The target was an Smr domain-containing protein, and the sequence used may represent just one of its domains.

Target sequence: MASKPRFIMCTCTGECPGFKNVNFWKLLNFVRNELDVEYAVIHPQLCVDDGERFLEDLLRPEVKLVIGACDPRMQKKMLRDAFEKKGIAFEDAVVALDLRNMTTEEAMAKVKEAMDGTRNE

The site lay across helical stretches spanning Lys26 to Glu34 and Glu105 to Glu113, and took in the C-terminal tail from Arg119 to Glu121. It mixed acidic and basic side chains with the nonpolar Phe30, Met108 and Ala109. The binder was an antibody Fv.

Starting design: VH: QVQLQESGPGLVAPSQSLSITCTVSGFSLTDFAVNWVRQPPGKGLEWLGMINKNGDTYYNSALKSRLSISKDNSKSQVFLKMNSLHTDDTARYYCAREVVDLLNYWGQGTTLTVSS VL: DIVLTQSPASLSASVGETVTITCRASGNIKNVLAWYQQKQGKSPQLLVYYGYLLADGVPSRFSGSGSGTQYSLKINSLQPEDFGSYYCQHQSKTSSTFGGGTKLEIK

In silico complex, binder last:
Amino acid sequence: MASKPRFIMCTCTGECPGFKNVNFWKLLNFVRNELDVEYAVIHPQLCVDDGERFLEDLLRPEVKLVIGACDPRMQKKMLRDAFEKKGIAFEDAVVALDLRNMTTEEAMAKVKEAMDGTRNE
Amino acid sequence: QVQLQESGPGLVAPSQSLSITCTVSGFSLTDFAVNWVRQPPGKGLEWLGMINKNGDTYYNSALKSRLSISKDNSKSQVFLKMNSLHTDDTARYYCAREVVDLLNYWGQGTTLTVSS
Amino acid sequence: DIVLTQSPASLSASVGETVTITCRASGNIKNVLAWYQQKQGKSPQLLVYYGYLLADGVPSRFSGSGSGTQYSLKINSLQPEDFGSYYCQHQSKTSSTFGGGTKLEIK
């Protein structure tokens, strides 16, 4: 039986202009309350030491994550070591989403699409 | 800035066909669905159908036999066709962008009058 | 197919009053319900989605609530610009439906 996916939103310290039109609180509430997820959380910056410790605390084998942040290639590059330290391949565990330059509702739609099928498909 | 603009014939005789075009800007039809909604004078909103980003179409079951929705992604246009018009089809016709199960941007609408 | 029953069909109220409009679904719609305001001669505008989320730019005197089959839109401290028609809407993967509408008239 597959476990429910989990959502992590990286806010990139809150200073990235690409997120200026995303209300992280609305996004988090929508994902947690309306999508079928194990949890939804925010972290200010996954790609630093605190982000690595955060991932080490949450990661378990066969966990599926949807990470909303910046460029998926950058996510993979910067986070891979934390996953490999836990014996987990990033590519197997993560659906990486670029949520920059979106409105809150557009970000919601992209996360929903990653979690399940949508009417737009 | 997201915009939708409907254009249509205005006046059509009964038994003829309607063709309305929705021209969109500020987003791609490959990323969002578009819905068609009409409103007869003094009455409520009635959903007609939609076309999703992949080109799949869905219609109001009561009107399905008379409706056809299509799009041209490269021209940023969505088309509504309705056959066998009668006077009850007189209404304002809207297109609206769908996101996350809601219609967050609407065109201004275009009025169709079906009259002899 | 889901049927939305909206009540009341019309409502008159004074500026400063609080009004509540209801929308009942024929089956569980799991908060997939939006509320729209339509002023005379204008296109509908989104107020609330997923039952309770307020759209950007909508005054905080508007609020949505409900679950399952029963949903409400509440307008606190009614203002002159709030008159018009209000519609609830449910969207599924293959269809959409609107409530019959509520006309709000300001005394």

Heavy and light chain residues are marked H: and L:, numbered sequentially along each chain, and target residues have no prefix. All structures and binding outcomes here were predicted by computer, and none was measured.

The first candidate changed H:Phe32 to Trp in CDR-H1, where the phenyl ring rested against Glu106. The modelled interaction got stronger, and this became the best design so far. The tryptophan kept Glu106 and also reached Ala109 and Lys110, so its larger ring probably helped by covering more of the helix. The gain came even though H:Lys53 now sat near the like-charged Lys110.

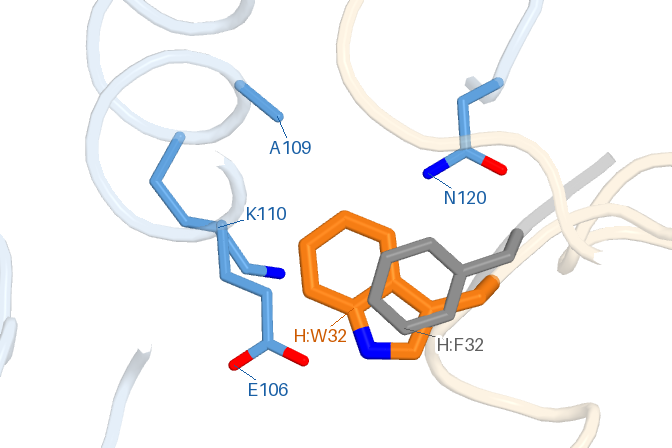
H:Phe32 to Trp beside Glu106, Ala109, Lys110 and Asn120, with the old side chain in gray, the new one in orange and target residues in blue. Throughout, dashed lines are the polar contacts of just the one model drawn; the description keeps to bonds found in a majority of the models.

The next candidate changed H:Glu98 to Gln, at a CDR-H3 position that formed a salt bridge with Arg119. This was predicted to impair binding and was dropped. Glutamine made no lasting contact with the target. Since it is nearly the same size as glutamate, the negative charge was probably what held the arginine.

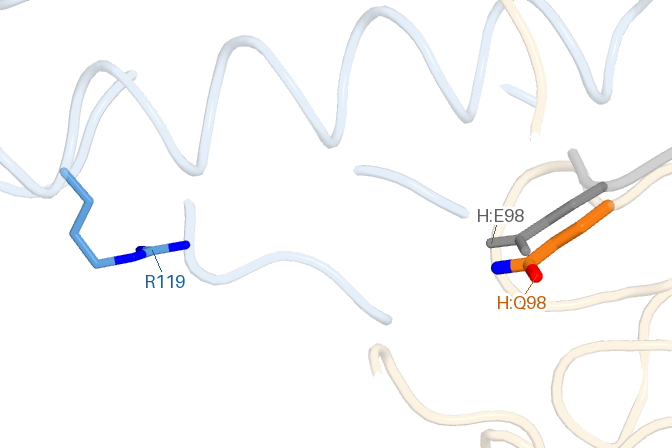
H:Glu98 to Gln, shown with Arg119.

Further along CDR-H3, H:Asp101 to Pro replaced the salt-bridge partner of Lys112. The calculation strongly disfavored it, and the complex could no longer be placed reliably. Proline cannot pair with lysine and also restricts the backbone, so either the lost charge or a distorted loop could have been responsible.

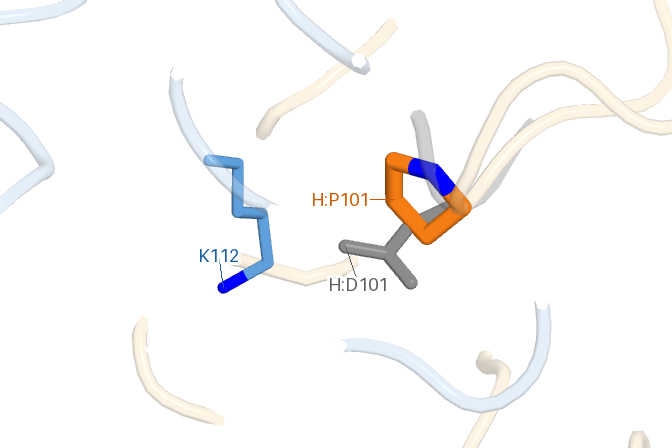
H:Asp101 to Pro, shown with Lys112.

One candidate combined H:Asn104 to Asp in CDR-H3 with L:Leu53 to Phe in CDR-L2. The asparagine had no stable target contact, while the leucine leaned on Lys26. The pair was predicted to improve binding, and both changes were carried forward. H:Asp104 stayed clear of the target, whereas L:Phe53 lay across Lys26, Asn29 and Phe30. An aromatic ring covering that helix face was the more visible explanation, but the aspartate may also have contributed.

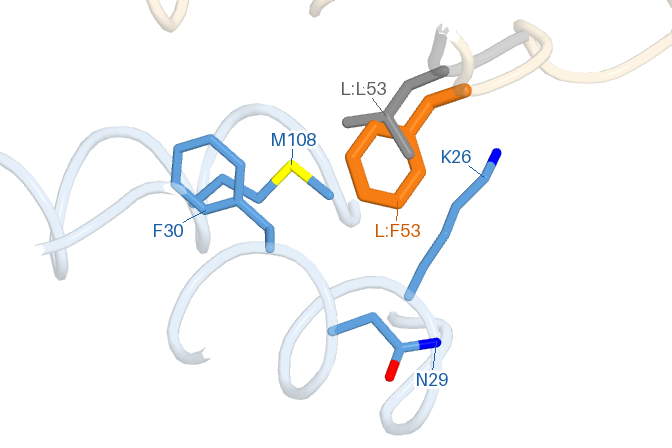
L:Leu53 to Phe, shown with Lys26, Asn29, Phe30 and Met108.

In CDR-H2, H:Asn54 to Asp altered a residue that did not consistently touch the target. The change was predicted to be very harmful, leaving no dependable binding pose. The contacts did not explain this.

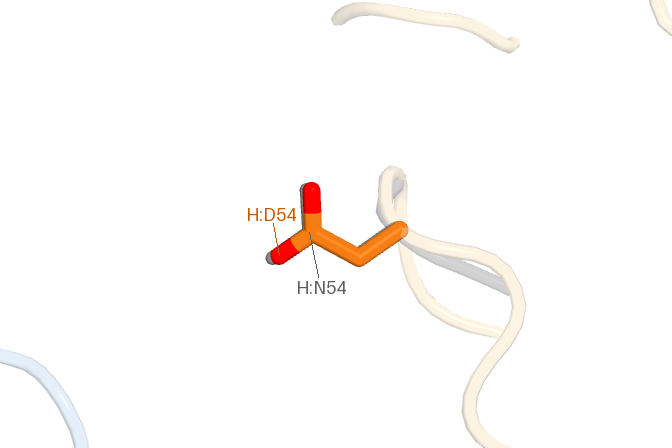
H:Asn54 to Asp overlaid on the earlier design's pose, with no target residue near enough to draw.

Another candidate changed H:Trp32 to Phe and L:Phe53 to Leu, restoring the starting residues, and added H:Val100 to Ile. The tryptophan had covered Glu106, Ala109 and Lys110, and the phenylalanine Lys26, Asn29 and Phe30. The valine, in CDR-H3, nestled among Phe30, Glu105, Met108 and Ala109. The modelled interaction got weaker than in the best design so far, and the set was discarded. H:Phe32 touched only Glu106, L:Leu53 only Phe30, and H:Ile100 traded Glu105 for Lys112. The salt bridge from H:Asp101 to Lys112 also disappeared, as did the hydrogen bond from L:Asn31 and the packing of L:Tyr52 against Glu34. Reduced aromatic coverage plausibly contributed, but the isoleucine's own effect could not be separated.

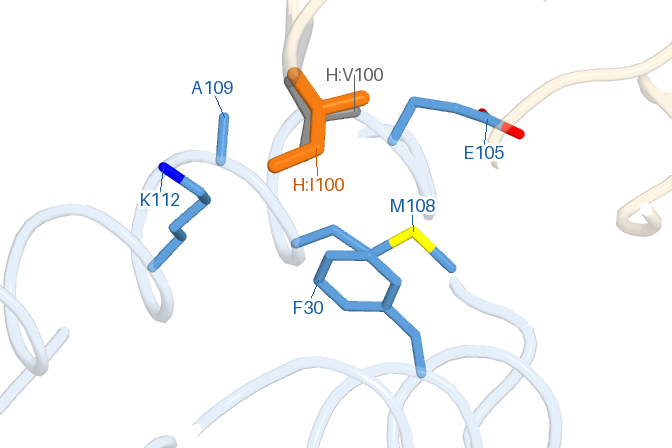
H:Val100 to Ile, shown with Phe30, Glu105, Met108, Ala109 and Lys112.

The neighboring CDR-H3 change, H:Val99 to Phe, enlarged a side chain lying against Glu105 and Glu106. Predicted binding fell sharply, and no trustworthy pose emerged. The valine already sat close to the helix, so there was probably too little room for a ring.

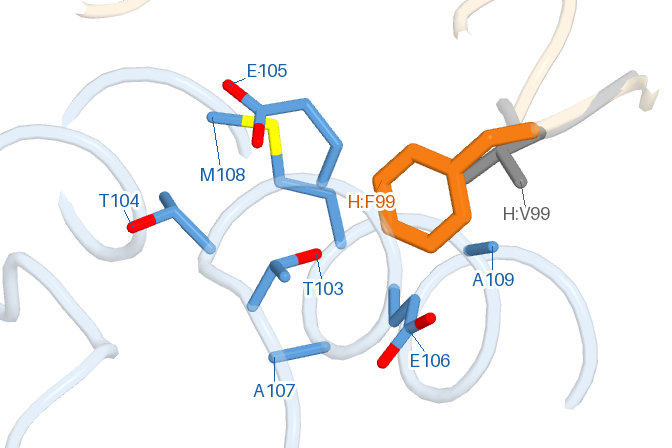
H:Val99 to Phe overlaid on the earlier design's pose, with target residues Thr103 through Ala109.

H:Val100 to Tyr was then tried with L:Asn31 to Ser and L:Leu54 to Tyr. The valine occupied the patch around Phe30, Met108 and Ala109, the CDR-L1 asparagine hydrogen-bonded to Glu34, and the CDR-L2 leucine bonded to Lys26 through its backbone. The combination was heavily disfavored by the calculation and gave no reliable complex. Tyrosine may have overfilled the valine's space, and serine may have been too short to reach Glu34, but no single change could be blamed.

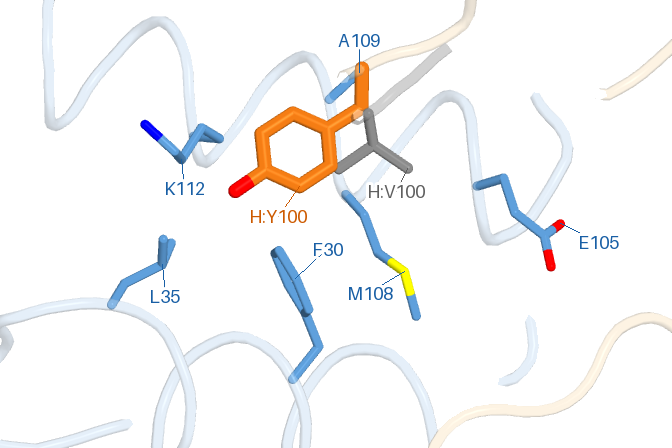
H:Val100 to Tyr, shown with Phe30, Leu35, Glu105, Met108, Ala109 and Lys112.

A light-chain candidate paired L:Tyr52 to Arg with L:Lys93 to Asp. The CDR-L2 tyrosine lay against Glu34 and hydrogen-bonded to it, and the CDR-L3 lysine rested against Arg119. Together the changes were predicted to impair binding severely, and the pose became uncertain. Each offered a charge opposite to that of its target neighbor, but this was not enough. The existing fit of one or both side chains may have mattered more.

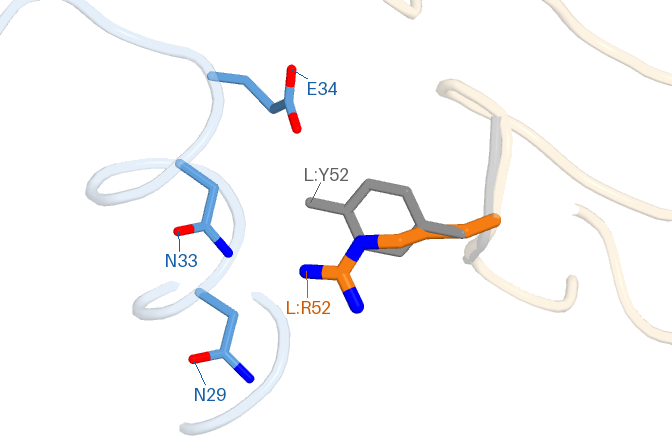
L:Tyr52 to Arg overlaid on the earlier design's pose, with Asn29, Asn33 and Glu34.

In CDR-L3, L:Ser92 to Thr added a methyl group to a residue that had no persistent target contact in the best design so far. It was predicted to be harmless but brought no gain, so serine stayed. Threonine did not engage the target either, which fitted the neutral result.

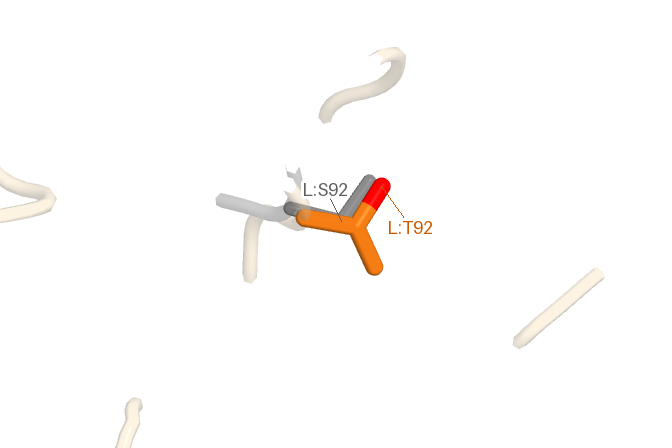
L:Ser92 to Thr, with no target residue near enough to draw.

L:Phe53 to Gln put a polar side chain in place of the ring covering Lys26, Asn29 and Phe30. The modelled interaction weakened, and phenylalanine was retained. Glutamine only grazed Lys26, and L:Tyr52 lost its packing against Glu34. This single change suggested that the ring both covered the helix and helped seat its neighbor.

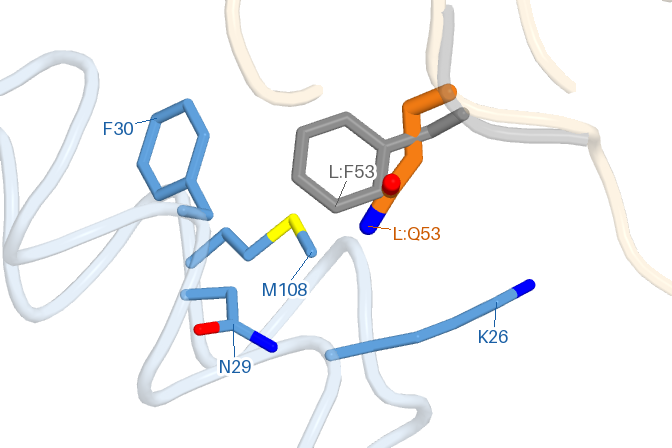
L:Phe53 to Gln, shown with Lys26, Asn29, Phe30 and Met108.

A further candidate combined H:Trp32 to Ala, H:Val99 to Lys and L:Phe53 to Tyr. The old residues touched, respectively, the Glu106 to Lys110 stretch, Glu105 and Glu106, and the Lys26 to Phe30 stretch. The set was predicted to be highly harmful, with no credible pose. Alanine removed a broad ring, and lysine may have been too long for the valine's space despite the nearby acids. With those changes alongside it, tyrosine could not be judged.

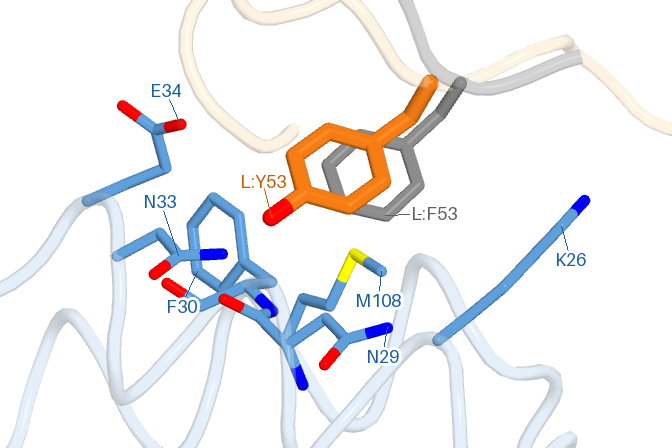
L:Phe53 to Tyr, shown with Lys26, Asn29, Phe30, Asn33, Glu34 and Met108.

On its own, H:Trp32 to Arg exchanged the ring over Glu106, Ala109 and Lys110 for a flexible, positive side chain. The calculation disfavored it, and tryptophan stayed. Arginine touched only Glu106 and formed no salt bridge there. Like the phenylalanine result, this suggested that the position rewarded a broad surface reaching Ala109 and Lys110.

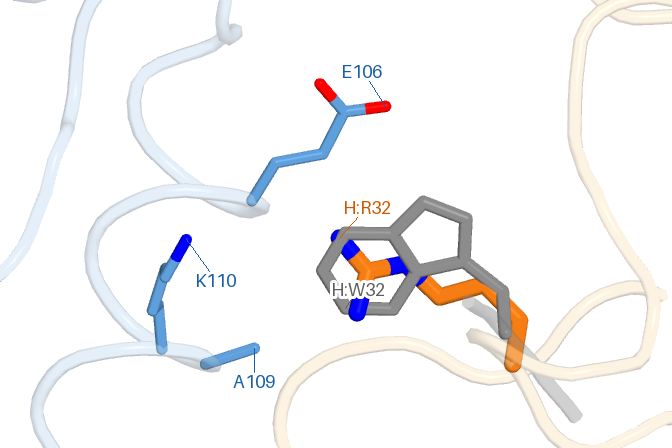
H:Trp32 to Arg, shown with Glu106, Ala109 and Lys110.

H:Asp56 to Asn in CDR-H2 was tried with L:Gly51 to Ala and L:Ala55 to Lys in CDR-L2. None of the old residues held a regular contact with the target. The modelled interaction got stronger, and all three changes were kept. L:Lys55 formed a salt bridge with Glu105, and L:Asp56 no longer sat close to that like-charged residue. H:Asn56 hydrogen-bonded to the backbone of Glu121, while L:Ala51 made no lasting contact. Elsewhere, H:Asp31 and H:Ala33 gained backbone hydrogen bonds with Asn120, and H:Asn35 bonded to Arg119. Better charge matching and a closer hold on the tail were both plausible reasons, although no change was tested alone.

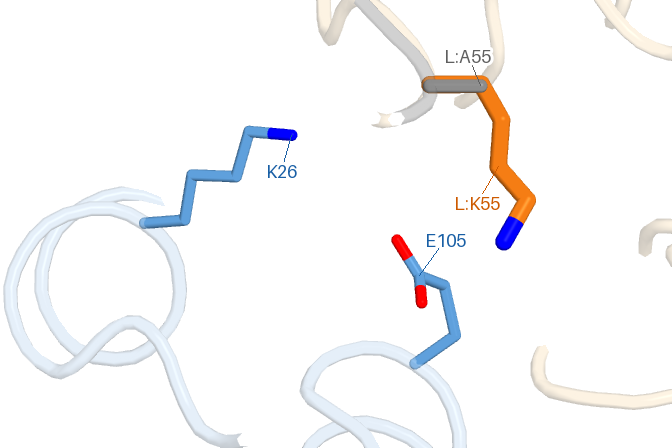
L:Ala55 to Lys, shown with Lys26 and Glu105.

That candidate was the best overall. It carried H:Trp32, H:Asn56, H:Asp104, L:Ala51, L:Phe53 and L:Lys55, and was predicted to bind far better than the starting design, with a confidently modelled interface.

Final design: VH: QVQLQESGPGLVAPSQSLSITCTVSGFSLTDWAVNWVRQPPGKGLEWLGMINKNGNTYYNSALKSRLSISKDNSKSQVFLKMNSLHTDDTARYYCAREVVDLLDYWGQGTTLTVSS VL: DIVLTQSPASLSASVGETVTITCRASGNIKNVLAWYQQKQGKSPQLLVYYAYFLKDGVPSRFSGSGSGTQYSLKINSLQPEDFGSYYCQHQSKTSSTFGGGTKLEIK

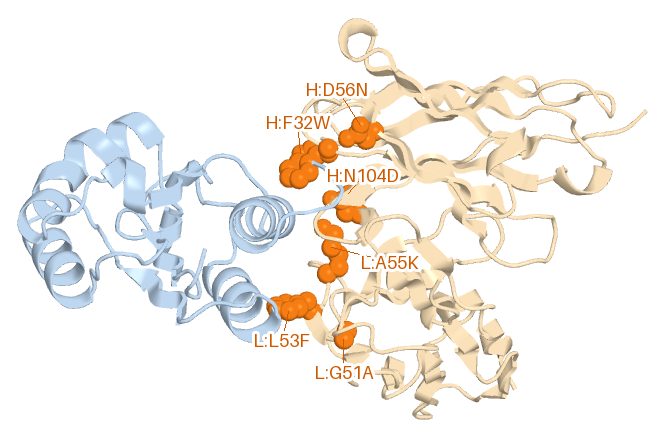
The whole final complex, with the target in pale blue, the binder in pale orange and side chains that differ from the start as orange spheres.

Overall, the predictions favored broad aromatic side chains on the helix faces: tryptophan at H:32 over Glu106, Ala109 and Lys110, and phenylalanine at L:53 over Lys26, Asn29, Phe30 and Met108. Between them, they favored keeping compact valines at H:99 and H:100, against Glu105 and the nonpolar patch of Phe30, Met108 and Ala109. They also favored acids at H:98 for Arg119 and at H:101 for Lys112. The best design further paired H:Arg97 with Glu106, H:Lys53 with Glu113, L:Lys55 with Glu105 and L:Asp56 with Lys26. It met Glu34 with L:Asn31 and L:Tyr52, and held the tail with hydrogen bonds, including one from H:Asn56.

The calculation disfavored replacing either aromatic ring with a flexible polar side chain, adding bulk at H:99, neutralizing H:98, placing proline at H:101 or putting aspartate at H:54. It gave no support to introducing a charge merely because an opposite one lay nearby, when doing so displaced a side chain that already fitted the target.